Student: How does the starting design sit on its target, a HypC/HybG/HupF family hydrogenase formation chaperone from the Parcubacteria group?

Target: MCLAIPKQVISVKKDSVTVKSSGGRQAVATLEPVKKGDWVLTQNNVIIRKISQKQAKEINSLLRNTK

Starting minibinder, 94 residues: SPSFYRVFKLILKFFEPLDTFTLEDGTKVKLLKNGTNKKVKLNGKDKYVTALAIEAYSDGKPMPALLLHYSDKPVDDKELKEVAKKAVKEMLAQ

Tutor: The binder's first helix lays Phe4, Val7, Leu10, Ile11 and Phe14 across a surface that includes the target's N-terminus and C-terminal helix. The binder's strands cover target Leu31, Gln43, Val46 and Ile48. All structures and binding effects here are computed, not measured.

Student: What does the first round, Phe4Val/Leu67Ile/Leu68Met in the binder, do?

Tutor: It gives a predicted loss. Originally, Phe4 rests on target Met1 and Leu3, and Leu68 on target Gln43 and Val46. The variant has no reliable pose, so its contacts are unknown.

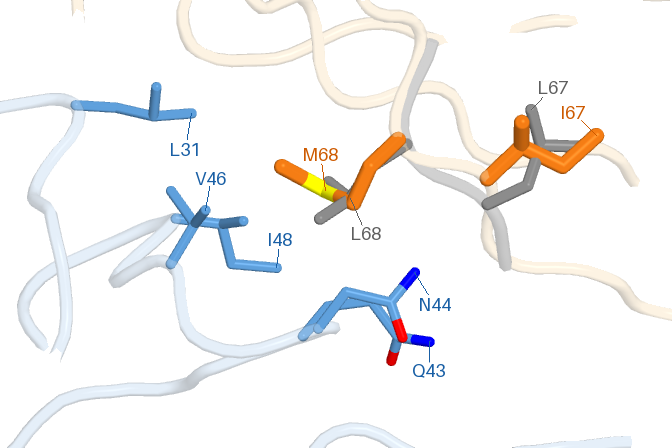
Leu68Met/Leu67Ile near target Gln43 and Val46, with old side chains gray, new ones orange and target residues blue. These views use one predicted model apiece and draw its polar contacts as dashes; a bond that most other predictions lack is treated as absent in the text.

Student: And Phe4Leu/Ala51Tyr/Leu66Tyr?

Tutor: That is predicted to be harmful, and its placement is uncertain. Ala51 normally sits against target Ile48, and Leu66 against target Leu3 and Ala4. Tyrosines may crowd those sites.

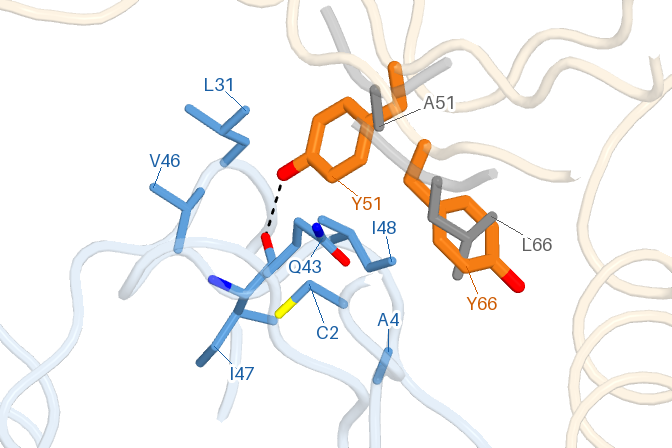
Leu66Tyr/Ala51Tyr near target Ala4, Gln43 and Ile48.

Student: What about Phe4Val/Arg6Trp/Asn34Tyr?

Tutor: It is less likely to bind, by the model. It replaces Asn34, which hydrogen-bonds to the target's Ile48 backbone, but without a dependable pose the cause stays open.

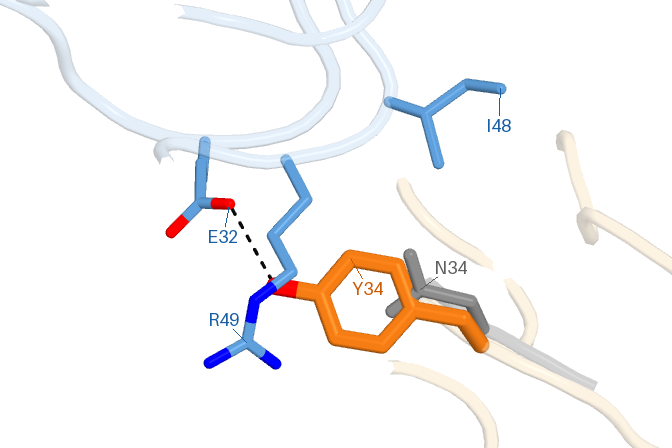
Asn34Tyr near target Glu32, Ile48 and Arg49.

Student: How does Asn34Gly/Leu42Glu/Leu66Val fare?

Tutor: It is predicted to be harmless, without a gain, so the starting design stays. Gly34 drops the bond to target Ile48, suggesting that bond is dispensable. Val66 leaves target Leu3 and Ala4 but keeps its backbone hydrogen bond to target Gln43.

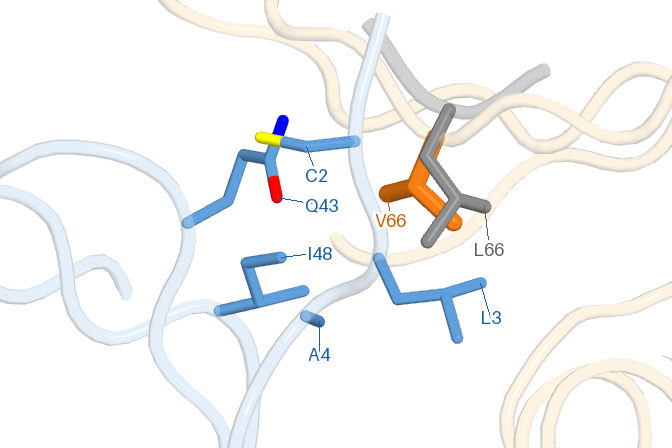
Leu66Val near target Leu3, Ala4 and Gln43.

Student: And Asn34Ser/Gly35Gln/Val40Ala?

Tutor: A large predicted gain makes this the incumbent, the design that further changes build on. Gly35 only grazes target Leu31, whereas Gln35 lies against target Leu31 and Ile48 and hydrogen-bonds to the target's Glu32 and Ile48 backbone. Ser34 and Ala40 make little contact. Glutamine's reach and amide group plausibly explain the gain, though it is not tested alone.

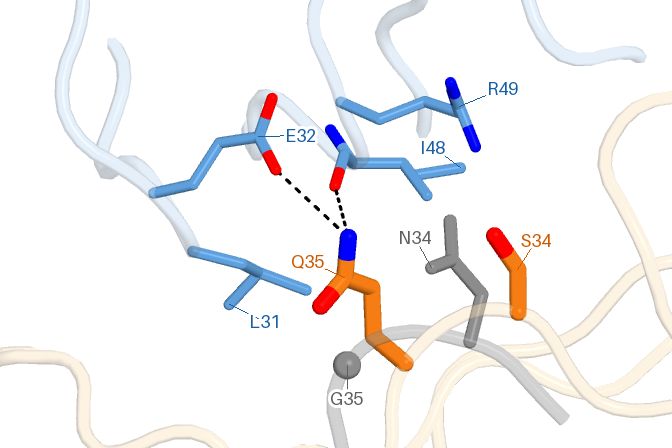
Gly35Gln/Asn34Ser near target Leu31, Glu32 and Ile48.

Student: What follows from Pro2Ser/Val7Ile/Leu67Ala?

Tutor: A large predicted loss. Ile7 keeps valine's contacts with target Leu3, Leu62 and Leu63, but binder Leu66 loses its bond to target Gln43, and binder Leu68 leaves target Ile48. Trimming Leu67, between them, may unsettle their strand.

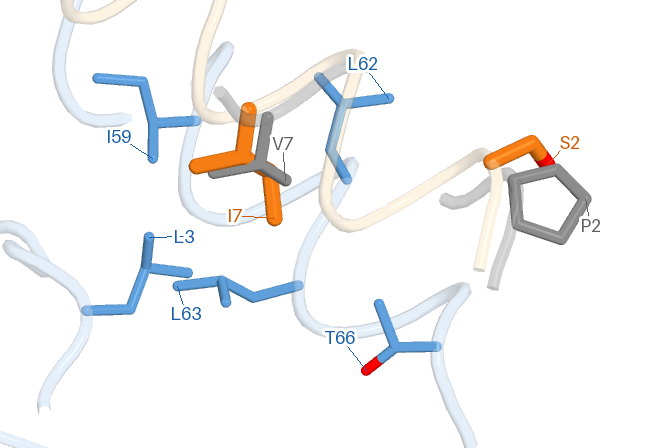
Val7Ile/Pro2Ser with target Leu3, Leu62 and Leu63.

Student: How about Arg6Asn/Leu10Glu/Ala40Asn?

Tutor: It is predicted to be harmful. Leu10 lies against target Glu58, Ile59 and Leu62; Glu10 retains packing only with the last and brings negative charge near target Glu58. Repulsion and lost packing may outweigh Asn40's new hydrogen bond to the target's Thr30 backbone.

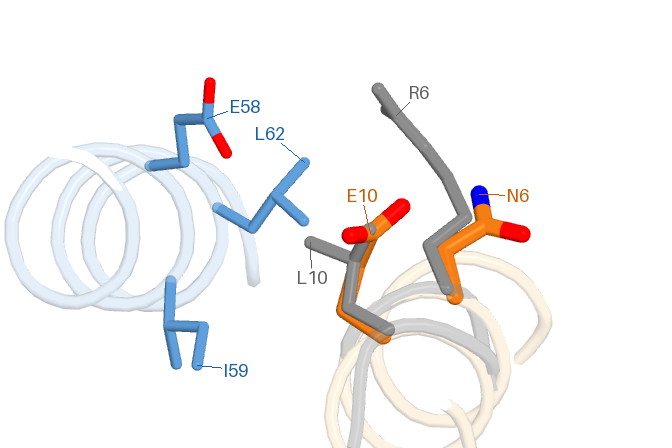
Leu10Glu/Arg6Asn near target Glu58, Ile59 and Leu62.

Student: And Tyr70Ile alone?

Tutor: That is a predicted loss. Tyr70 only brushes target Asn44 and Val46, and Ile70 has no lasting contact. Yet binder Gln35 loses its bond to target Glu32, and binder Leu68 leaves target Ile48, so the ring may support the interface indirectly.

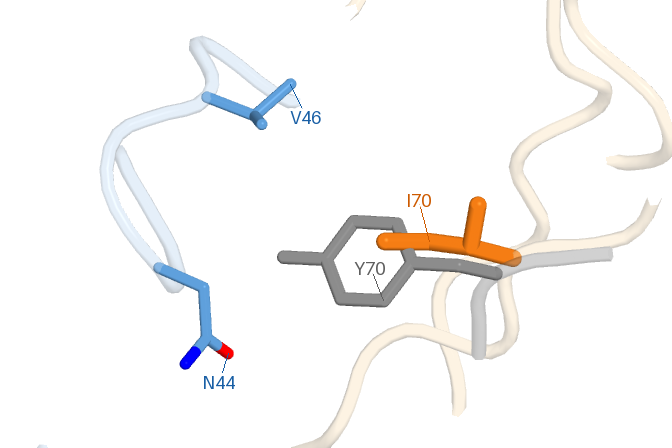
Tyr70Ile near target Asn44 and Val46.

Student: What does Phe15Tyr do?

Tutor: It brings a predicted gain and joins the incumbent. In this binder loop, phenylalanine has no stable target contact, while tyrosine skims target Gln43 and Ile48. The hydroxyl may suit a partly polar edge, but such light contact explains little.

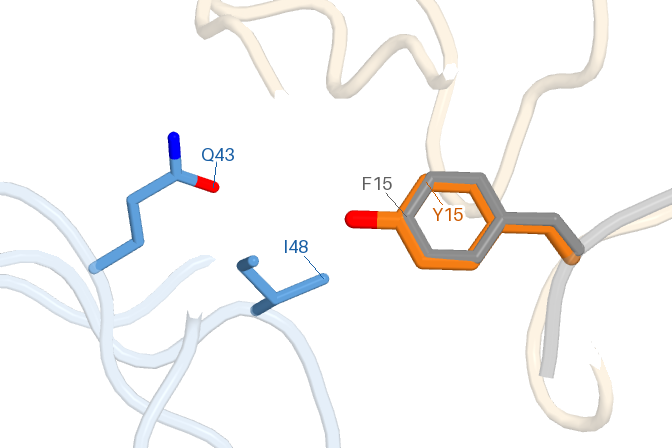
Phe15Tyr near target Gln43 and Ile48.

Student: And Phe14Tyr/Ala51Ser/Leu67Ala?

Tutor: By the model, it is less likely to bind. Tyr14 keeps the ring's contacts with target Leu41, Arg49, Ile51 and Gln55, while Ser51 loosens against target Ile48. Polar serine may suit that hydrophobic neighbour poorly, though its effect is not isolated.

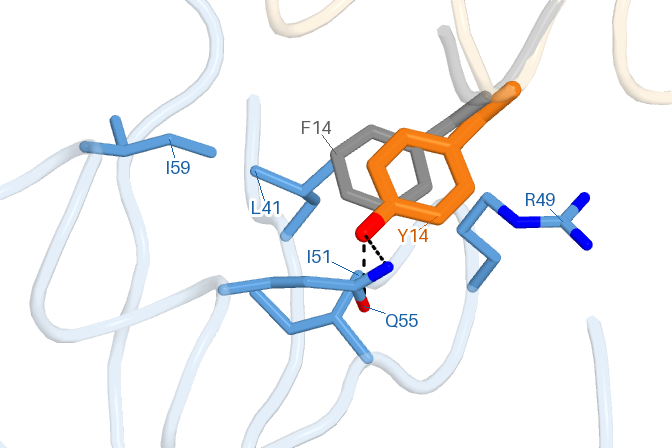
Phe14Tyr near target Leu41, Arg49, Ile51 and Gln55.

Student: What about Phe4Val/Leu10Lys/Leu67Met?

Tutor: This round is predicted to be neutral, and the incumbent stays. Val4 trades target Met1 for Thr66, while binder Phe8 picks up that methionine, perhaps compensating. Lys10 leaves target Ile59 but still meets Leu62, and unlike glutamate it would not repel target Glu58.

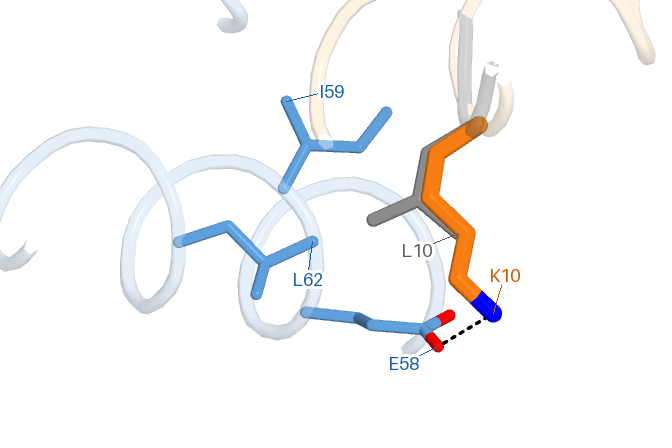
Leu10Lys near target Glu58, Ile59 and Leu62.

Student: And Phe4Asn/Leu68Tyr/Tyr70Phe?

Tutor: The predicted loss is large, with no trustworthy pose. The incumbent's Leu68 nestles among target Gln43, Asn44, Val46 and Ile48, where tyrosine may not fit. Phe4Asn also removes a hydrophobic partner for the target's N-terminus.

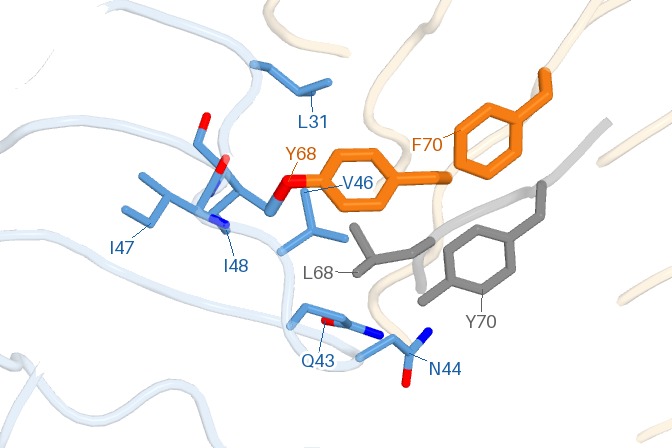
Leu68Tyr/Tyr70Phe near target Gln43, Asn44, Val46 and Ile48.

Student: How does Phe4Leu/Leu10Phe/Leu67Arg compare?

Tutor: It is predicted to be harmful. Leu4 exchanges target Leu3 for Thr66, Phe10 adds contact with target Glu58, and Arg67 grazes target Gln43 just as leucine does. These contacts offer no clear explanation.

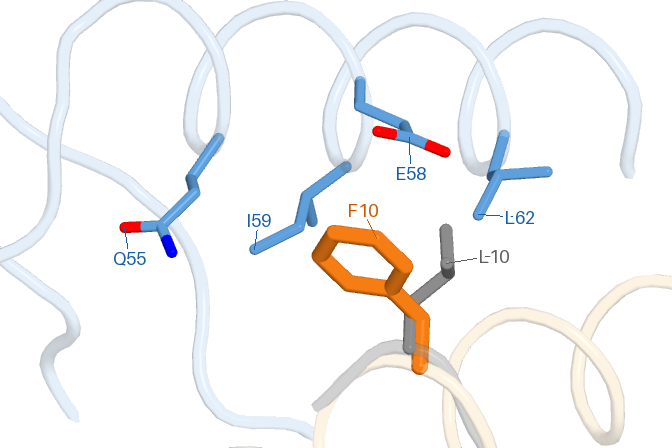
Leu10Phe near target Glu58, Ile59 and Leu62.

Student: And Ser3Asn/Arg6Ile/Leu66Ile?

Tutor: These changes are predicted to be harmless, but are not kept. Asn3 and Ile6 touch the target helix more lightly. Ile66, like valine earlier, gives up target Leu3 and Ala4 while keeping its backbone bond to target Gln43, which may matter more than that packing.

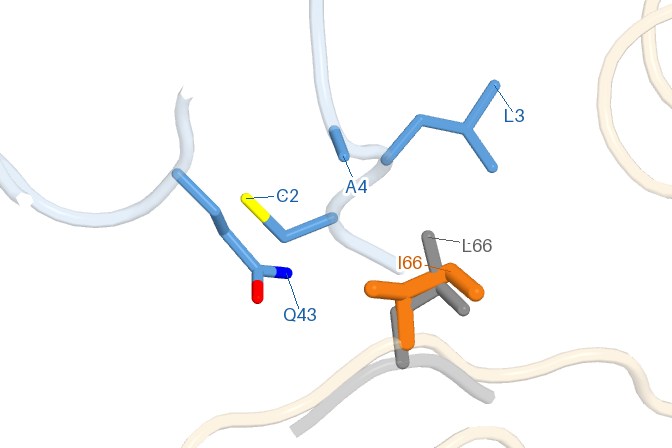
Leu66Ile near target Leu3, Ala4 and Gln43.

Student: What comes of Ser3Glu/Val7Ile/Lys47Tyr?

Tutor: It is more likely to bind, by the model, and becomes the incumbent. Glu3 still meets target Thr66, Ile7 still meets target Leu62 and Leu63, and position 47 remains without steady contact. Binder Leu42 newly settles against target Ala29 and Val46, so the benefit may be indirect. Val7Ile also appears in an earlier large loss, which shows why grouped changes are hard to judge individually.

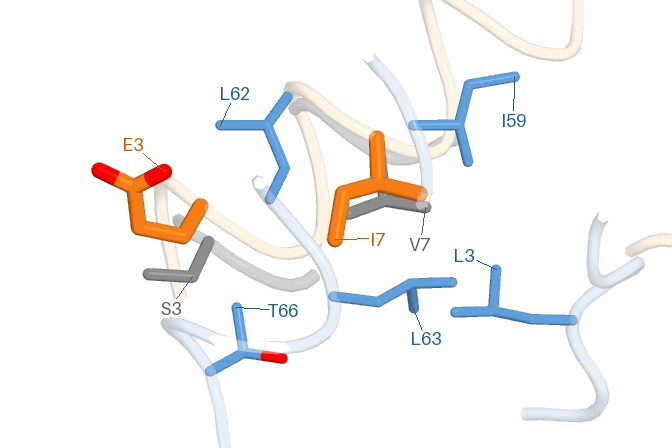
Val7Ile/Ser3Glu near target Leu62, Leu63 and Thr66.

Student: And Gln35Arg/Leu42Ser/Val49Ile?

Tutor: That is predicted to be very harmful. Arg35 keeps target Leu31 but loses glutamine's hydrogen bonds and its packing against target Ile48. Ser42 lets go of target Ala29 and Val46, while Ile49 stays on target Leu31. Having target Glu32 nearby evidently does not guarantee arginine a salt bridge.

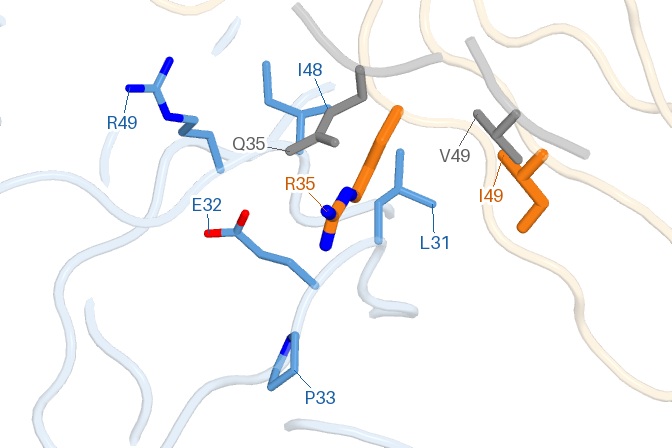
Gln35Arg/Val49Ile near target Leu31, Glu32 and Ile48.

Student: How about Phe14Ala/Leu66Val/Leu68Ser?

Tutor: It gives a large predicted loss and cannot be placed reliably. Val66 is tolerated in an earlier round, so suspicion falls on removing the Phe14 ring from target Arg49, Ile51 and Gln55, and Leu68 from target Gln43, Val46 and Ile48.

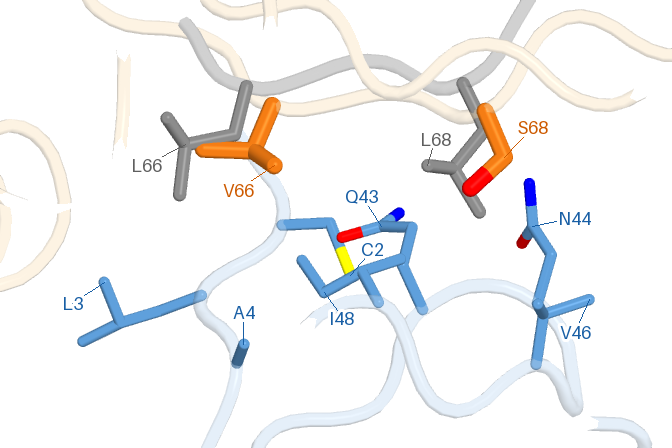
Leu68Ser/Leu66Val near target Ala4, Gln43 and Val46.

Student: And Leu10Gln/Ile11Val/Phe14Glu?

Tutor: By the model, it is much less likely to bind, and its pose is uncertain. The incumbent uses these positions to cover target residues including Ile59, Ala4 and Ile51. Making that helix face smaller and more polar probably undermines hydrophobic burial.

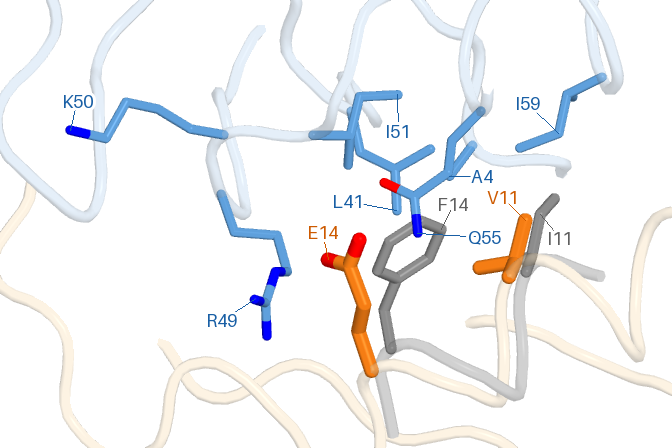
Phe14Glu/Ile11Val, overlaid on the incumbent's pose, near target Ala4, Arg49 and Ile51.

Student: What does Ile11Glu/Ser34Asn/Leu68Ala do?

Tutor: It brings a large predicted loss, with no dependable pose. Glu11 would put charge where isoleucine meets target Ala4, and Ala68 would probably leave a gap beside target Val46 and Ile48.

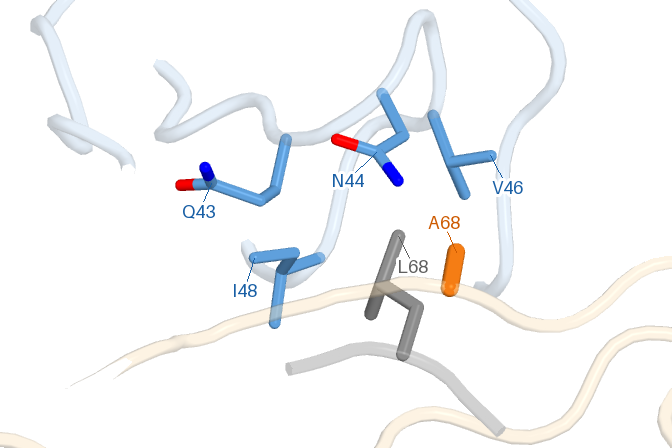
Leu68Ala near target Gln43, Val46 and Ile48.

Student: Which design comes out best overall?

Tutor: The one carrying Ser3Glu/Val7Ile/Phe15Tyr/Asn34Ser/Gly35Gln/Val40Ala/Lys47Tyr, with a large predicted gain over the start and a confidently modelled interface.

Final design: SPEFYRIFKLILKFYEPLDTFTLEDGTKVKLLKSQTNKKAKLNGKDYYVTALAIEAYSDGKPMPALLLHYSDKPVDDKELKEVAKKAVKEMLAQ

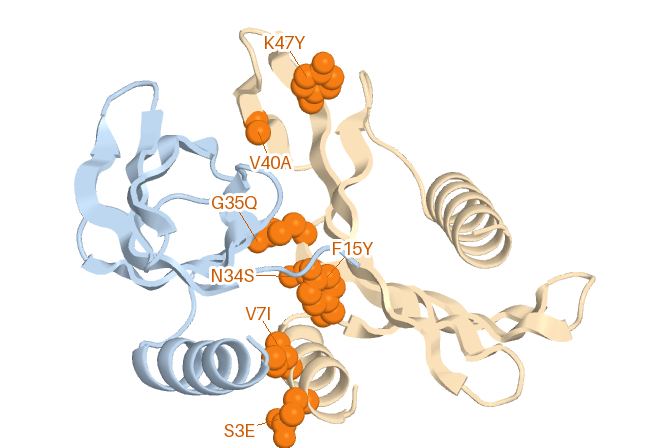
The final complex, with the target pale blue, the binder pale orange and side chains that differ from the start as orange spheres.

Student: So what does this target want from a binder?

Tutor: The predictions favor a hydrophobic helix face, with binder Phe4 and Ile11 on the target's N-terminus, Ile7 and Leu10 on its helix, and Phe14 against target Arg49, Ile51 and Gln55. On the binder's strands, they favor Gln35 bridging target Glu32 and Ile48, leucines at 42 and 68 around target Val46, and an aliphatic residue at 66 whose backbone bonds to target Gln43. Single changes support tyrosine at binder positions 15 and 70, despite their light contacts.

They disfavor acidic residues at binder positions 10, 11 and 14, replacing Leu68, and putting bulk or polarity at Ala51. Those warnings come from grouped changes, so each remains an inference.